Interviewer: The target is monomeric globin component M-IV, an oxygen-binding protein from the bloodworm Glycera dibranchiata.

Its sequence: MGLSAAQRQVVASTWKDIAGSDNGAGVGKECFTKFLSAHHDIAAVFGFSGASDPGVADLGAKVLAQIGVAVSHLGDEGKMVAEMKAVGVRHKGYGYKHIKAEYFEPLGASLLSAMEHRIGGKMTAAAKDAWAAAYADISGALISGLQS

The starting 87-residue minibinder: SKKRREEVKKKFNELLDNPELAPEEIEEELKKEKPTAEEGIDLDWEVTFKHASLIGTPEYEKLLPRFERISEILDEYIKEAIKKEKQ

Folding the sequences together gives this model.
């Protein structure tokens, strides 16, 4: 299910607040720290000793930067899907090869929570709905690559 | 090694930051460096960071095709590196 033009606008405008001056690195660190604290078995899949591993902040920054690029392409769904699928293919063949599709639902919840924590009232109910739709599209494309 | 990975990233960022270098010139330097698949994935992240930092700036539309071309070059390089390493 794609995003409406209004939803794409809300995601793009709130992304600027989420990204701040660090391309979203702070939001990413918060997201993955909470996510991996609740899922120690998944931390091992990423090659980390736990949620306190110094690599967690680096992973969070990378993921948020990639989300930013995907958001910049929401008006060109085919391009966004192709790019995210390519990311998934690279990760299937190298790196985090045991990443499972089932990880992305709780990761999405942690991400939305971290975004809301960082931008407060700008994360309206409409913005939450729009981001849930965007995340579903982005993660679905990535999962398609992981499973190809 | 960690030192090798950081040195490769540093050299590549110098290329990215030089607007006088065409993507194909950057490709030539990449081929001389011969990064592993893992190192190539590091470099793809460096391109992603630079791209993301430009979203919303006045320069973005002008620079976008350059980043898109560099991303294509890296994607092809990484795919080939993965194949060679898995043989």
């Amino acid at each position: 299910m794609g995003l409406s033009a209004a939803q794409r606008q809300v995601v793009a405008s709130t992304w600027k607040d989420i990204a701040g001056s660090d391309n979203g690195a702070g939001v990413g660190k918060e997201c993955f720290t909470k996510f991996l604290s609740a899922h120690h078995d998944i931390a091992a899949v990423f090659g980390f000793s736990g949620a306190s591993d110094p690599g967690v902040a680096d992973l969070g920054a990378k993921v948020l930067a990639q989300i930013g690029v995907a958001v910049s392409h929401l008006g060109d769904e085919g391009k966004m899907v192709a790019e995210m699928k390519a990311v998934g293919v690279r990760h299937k063949g190298y790196g985090y090869k045991h990443i499972k599709a089932e990880y992305f639902e709780p990761l999405g919840a942690s991400l939305l929570s971290a975004m809301e924590h960082r931008i407060g009232g700008k994360m309206t109910a409409a913005a939450k709905d729009a981001w849930a739709a965007a995340y579903a599209d982005i993660s679905g494309a990535l999962i398609s690559g992981l499973q190809s | 090694s960690k030192k090798r990975r950081e040195e490769v990233k540093k050299k590549f960022n110098e290329l990215l930051d030089n607007p006088e270098l065409a993507p194909e010139e950057i490709e030539e330097e990449l081929k001389k460096e011969k990064p592993t698949a893992e190192e190539g994935i590091d470099l793809d992240w460096e391109v992603t960071f630079k791209h993301a930092s430009l979203i919303g700036t006045p320069e973005y539309e002008k620079l976008l095709p350059r980043f898109e071309r560099i991303s294509e070059i890296l994607d092809e390089y990484i795919k080939e590196a993965i194949k060679k390493e898995k043989q």

Where do they meet?

Designer: On a mostly helical face of the target, running from K62, A65 and V69 across to K79 and R90, with Y94 in a loop. The binder presents its third and fourth helices and the loop between them. All structures and binding outcomes here are computed, not measured.

Interviewer: Each design mutates the best binder so far, the reference. Is E38P predicted to bind more tightly or more loosely than the start?

Designer: More loosely. The binder's E38, in the third helix, rests against target Y94. Proline may distort that helix, and the variant has no reliable placement on the target.

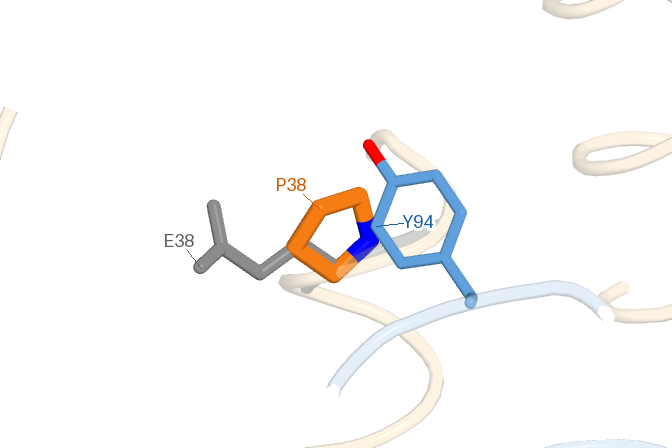
E38P overlaid on the earlier pose near Y94, with the old side chain gray, the new one orange and target residues blue. Here and below, any dashes link polar atoms that lie close in one sampled model; a bond that most other predictions lack is treated as absent in the text.

Interviewer: Do E38W, W45D and I55H together look harmful or helpful?

Designer: Harmful, by prediction. Besides altering position 38, they replace the tryptophan lying against target K62 and Q66 and the loop isoleucine covering target G68 and S72. Losing hydrophobic surface could matter, but the pose is uncertain and no mutation can be singled out.

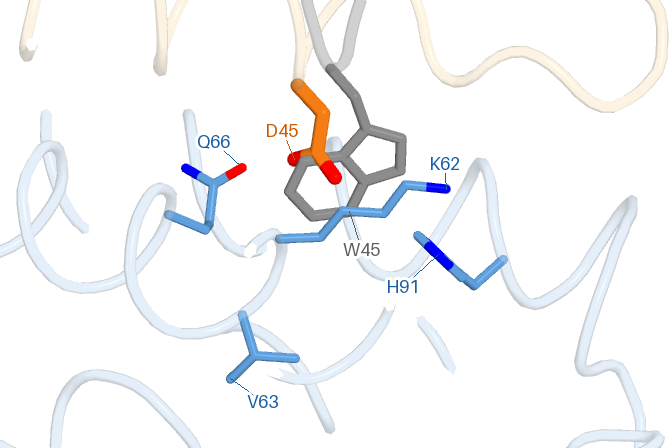
W45D overlaid on the earlier pose, beside target K62, Q66 and H91.

Interviewer: Is A52G better, worse or a tie?

Designer: Worse for predicted binding. The binder's A52 sets its methyl group against target A65. Glycine removes that group and makes the third helix more flexible, either of which might explain why no dependable pose emerges.

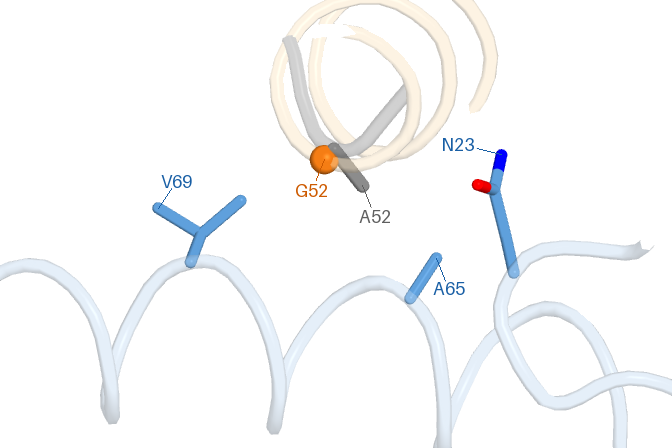
A52G overlaid on the earlier pose, near target N23, A65 and V69.

Interviewer: Is the combination of E38P, E68Q and E85P favourable?

Designer: No, it is predicted to be unfavourable. On the binder's fourth helix, E68 forms a salt bridge with target K79, and E85 hydrogen-bonds to target Y94. This design neutralizes one, makes the other proline and docks uncertainly. Since E38P hurts alone, we learn little about the other two.

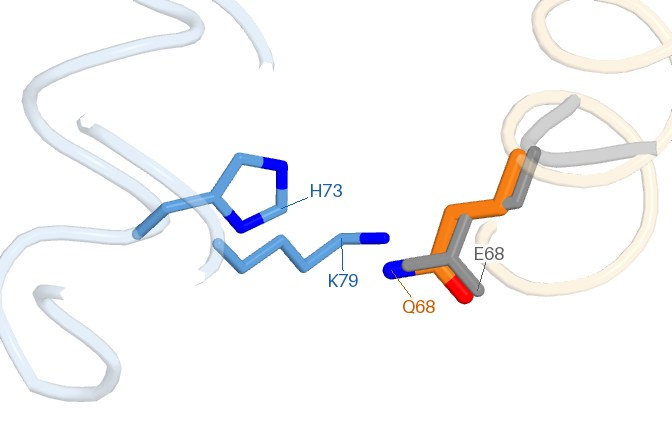
E68Q beside target H73 and K79.

Interviewer: Does E68F make the binder less effective?

Designer: Yes, in the model. Phenylalanine cannot pair with the positive charge of target K79, and the binding pose becomes unclear. I infer that the salt bridge helps hold the binder in place.

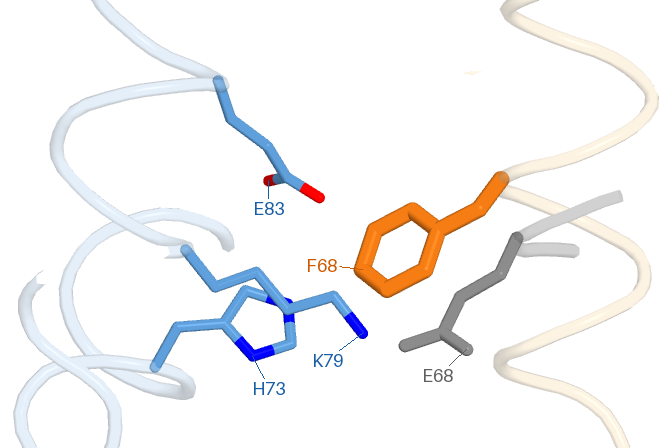
E68F among target H73, K79 and E83.

Interviewer: Is D75E expected to bind more tightly or more loosely?

Designer: Neither; predicted affinity roughly matches the reference. The binder's D75, on the fourth helix, pairs with target R90, whereas the longer glutamate only grazes target A86. The binder's E38 also leaves target Y94. Neither contact seems essential here, and the start remains the reference.

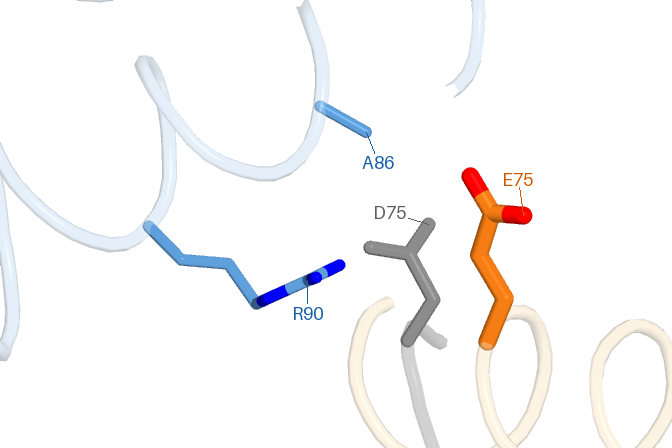
D75E near target A86 and R90.

Interviewer: Is I82H harmful or helpful?

Designer: Neither, as modelled. Histidine keeps this fourth-helix position against target Y94 and adds a hydrogen bond to it. The binder's I41 gains contact with target H91, while its E38 loses Y94. These changes may cancel, and the mutation is not kept.

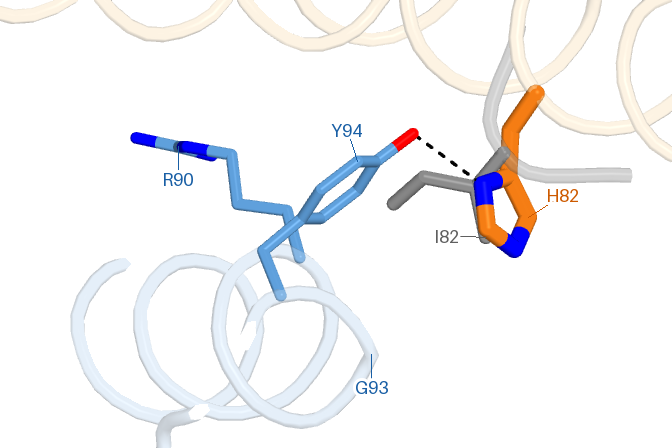
I82H beside target R90, G93 and Y94.

Interviewer: How would you rate F49L?

Designer: Far better in predicted binding, so it becomes the reference. The binder's F49, on the third helix, lies against target A61, K62 and A65. Leucine keeps only A65, plus the backbone hydrogen bond involving target N23, and the binder's I41 gains target R90. Perhaps the smaller side chain lets the helix settle, though the contacts don't explain so large a gain.

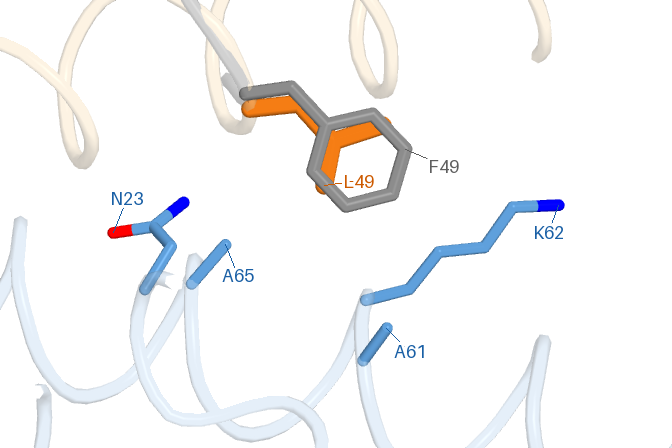
F49L among target N23, A61, K62 and A65.

Interviewer: Are D44Q, S71A and D75Q favourable together?

Designer: Yes, the prediction is favourable, and all three are carried forward. Both binder aspartates give up salt bridges with target R90. Now Q44 leans on that arginine, while Q75 hydrogen-bonds to it and to the backbone of target A86. Glutamine can donate a hydrogen bond as well as accept one, which may suit this spot. Position 71 has no steady target contact before or after.

The binder's W45 also reaches target H91, its T48 hydrogen-bonds to target Q66, and its I55 gains target V69, although its L49 leaves target A65. The credit belongs to the set.

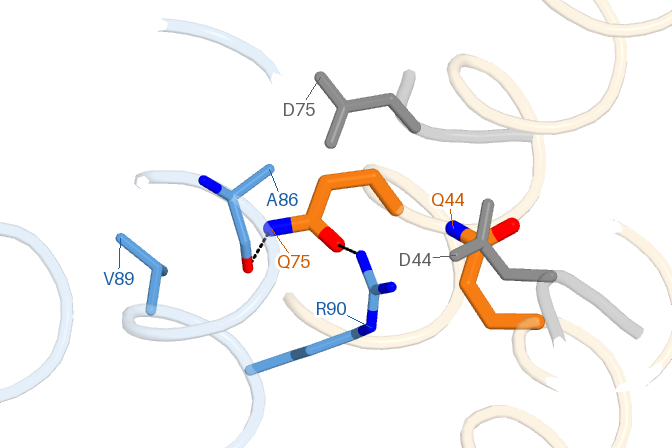
D75Q and D44Q around target A86, V89 and R90.

Interviewer: Do A37L, I55L and I78Q make the binder less effective?

Designer: Yes, according to the prediction. Binder position 37 still touches target Y94, but position 55 trades target V69 and S72 for G68, and Q78 hardly reaches target R90, which isoleucine lay against. The binder's Q75 loses its hydrogen bonds too. The fit around the arginine seems to loosen, though the blame cannot be divided.

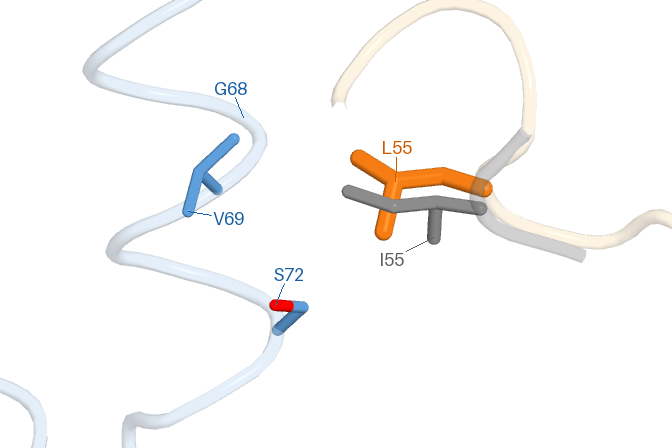
I55L near target G68, V69 and S72.

Interviewer: Tighter or looser with E85H?

Designer: Looser, as computed. In this reference, the binder's E85 only brushes target Y94, while histidine lies against it and forms a hydrogen bond. The binder's L49 also regains target A65. However, its Q75 loses both hydrogen bonds and its I55 leaves target V69. A local gain may be costing more elsewhere.

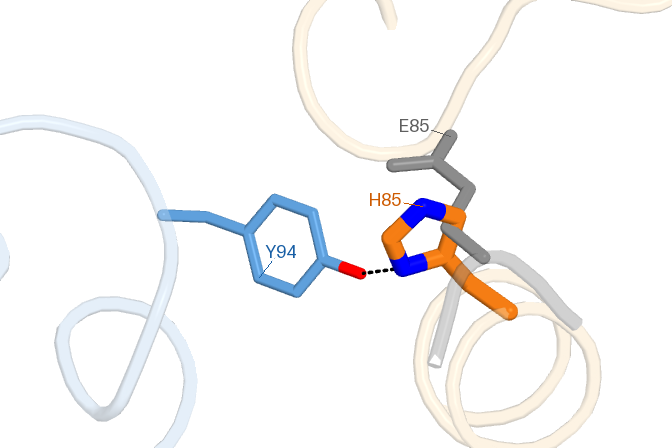
E85H beside target Y94.

Interviewer: Is H51R harmful or helpful?

Designer: Helpful, the model suggests, and it joins the reference. The binder's H51, on the third helix, rests on target V69. Arginine keeps that contact and adds a hydrogen bond to target H73 and a salt bridge with target E83. Its long chain and charged tip seem well matched to a hydrophobic spot with polar partners beyond.

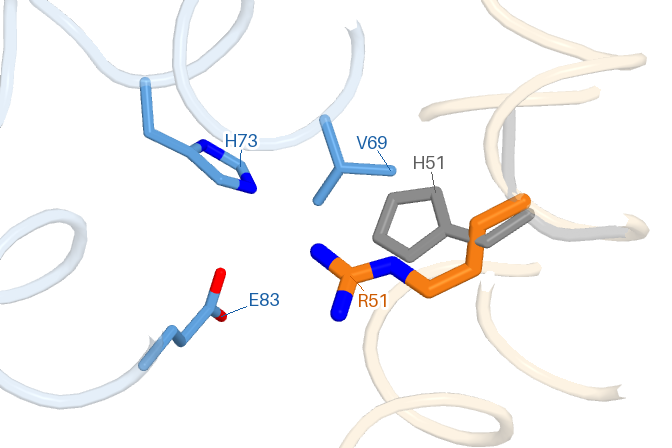
H51R with target V69, H73 and E83.

Interviewer: Better, worse or a tie for W45M?

Designer: Far worse in the prediction. The binder's tryptophan spans target K62 and H91, but methionine reaches only K62. The binder's T48 loses its hydrogen bond to target Q66, and its L49, by now against target K62, loses that contact. New hydrogen bonds elsewhere don't compensate. The broad ring probably supports this whole patch.

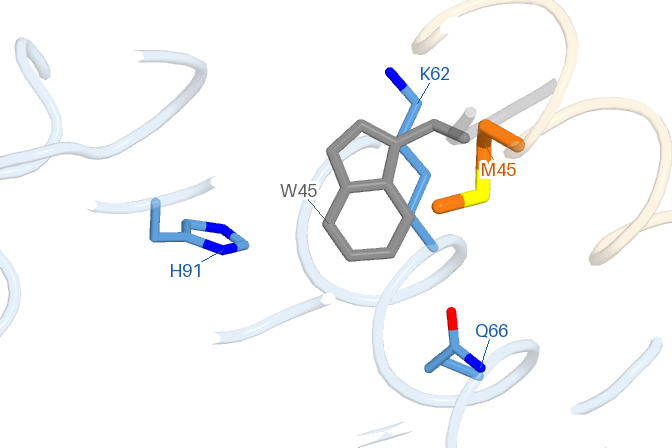
W45M near target K62, Q66 and H91.

Interviewer: Are I41A, R51D and E68I a favourable combination?

Designer: No, they are predicted to be strongly unfavourable. Alanine shortens the binder's I41, which touches target R90 and Y94. Aspartate puts a negative charge where arginine paired with target E83, and isoleucine cannot form the salt bridge with target K79. Any of these could contribute, but with no trustworthy pose that remains inference.

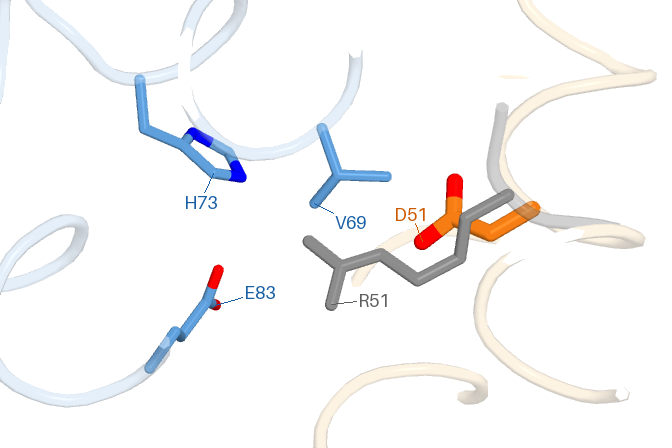
R51D overlaid on the earlier pose, near target V69, H73 and E83.

Interviewer: Does T48V make the binder less effective?

Designer: Yes, much less, as modelled. Valine is about threonine's size and still sits against target A65 and Q66, but it has no hydroxyl to hydrogen-bond with Q66. The binder's E38, L49 and Q75 lose interactions as well. That hydroxyl likely helps position the third helix.

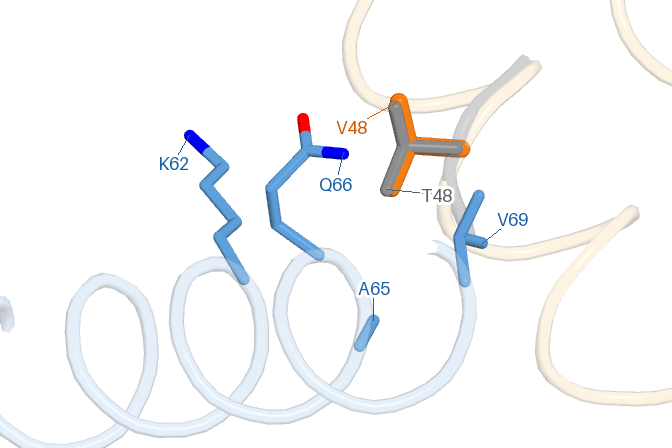
T48V among target K62, A65, Q66 and V69.

Interviewer: Do W45E, Y60N and I78W bind more tightly or more loosely?

Designer: More loosely, by prediction. The binder's E45 gains a salt bridge with target K62 but lacks tryptophan's contact with target H91. Asparagine at 60, on the fourth helix, loses tyrosine's hydrogen bond to target S72, while W78 stays against target R90. The bond from binder T48 to target Q66 goes too. This fits a preference for tryptophan at 45, without isolating it.

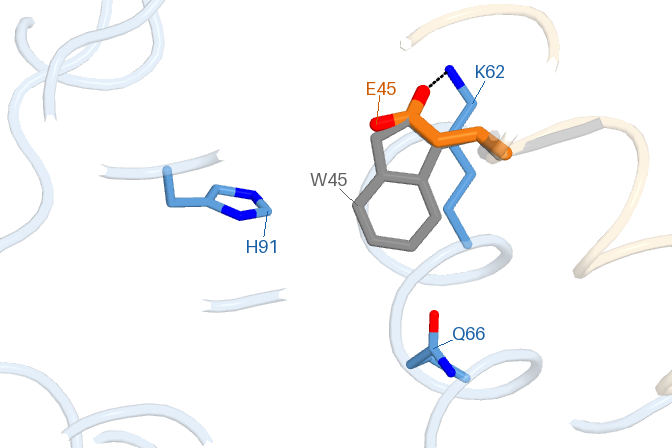
W45E near target K62, Q66 and H91.

Interviewer: Is A52Y harmful or helpful?

Designer: Very harmful to predicted binding. Alanine touches only target A65, whereas tyrosine also reaches target W15, N23 and G68 and hydrogen-bonds to the N23 backbone. Yet the binder's W45 loses target H91, and its Q75 and I78 no longer lie against target R90. The ring may wedge the binder out of position. As glycine also fares worse, alanine looks well sized.

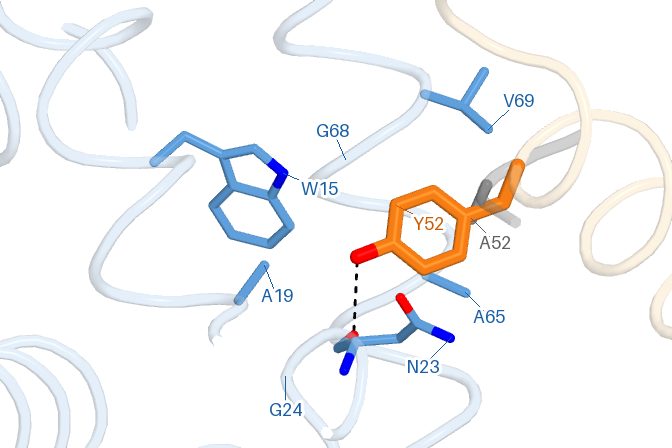
A52Y among target W15, N23, A65 and G68.

Interviewer: How does Q75I rate?

Designer: Far worse, as computed. Glutamine hydrogen-bonds to target R90 and the backbone of target A86; isoleucine can do neither and scarcely meets A86. The binder's Q44 gains a hydrogen bond to R90, but its W45, L49 and I55 all lose contacts. The amide seems to help anchor this reference.

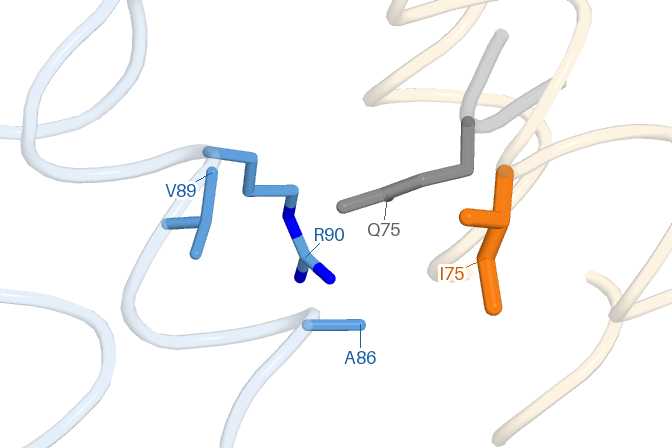
Q75I near target A86, V89 and R90.

Interviewer: Which design is best overall?

Designer: The one carrying D44Q, F49L, H51R, S71A and D75Q. It is predicted to bind far better than the start, with a confidently modelled interface.

Its sequence: SKKRREEVKKKFNELLDNPELAPEEIEEELKKEKPTAEEGIDLQWEVTLKRASLIGTPEYEKLLPRFERIAEILQEYIKEAIKKEKQ

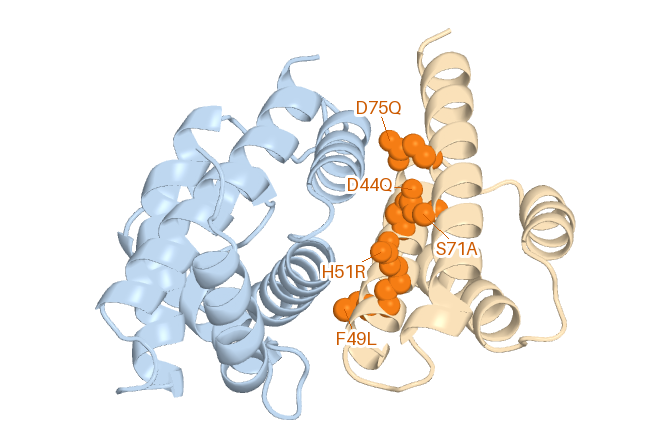
The final complex, with the target pale blue, the binder pale orange and side chains that differ from the start as orange spheres.

Interviewer: So what does this target want from a binder?

Designer: On the binder's third helix, the predictions favour tryptophan at 45 across target K62 and H91, threonine at 48 for target Q66, leucine over phenylalanine at 49, and alanine at 52 against target A65. Arginine at 51 links target V69, H73 and E83.

On the fourth helix, they favour glutamate at 68 for target K79, and glutamine at 75 for target R90 and the A86 backbone. The binder's I41, Q44 and I78 also surround that arginine, while its I55 and Y60 meet target S72, though these are only changed in combinations.

They argue against proline at 38, glycine or a bulky ring at 52, shrinking 45, and hydrophobic replacements at 48, 68 or 75. Extra bonds to target Y94 bring no predicted gain, and a new contact is best avoided when it comes at the expense of those around target Q66 and R90.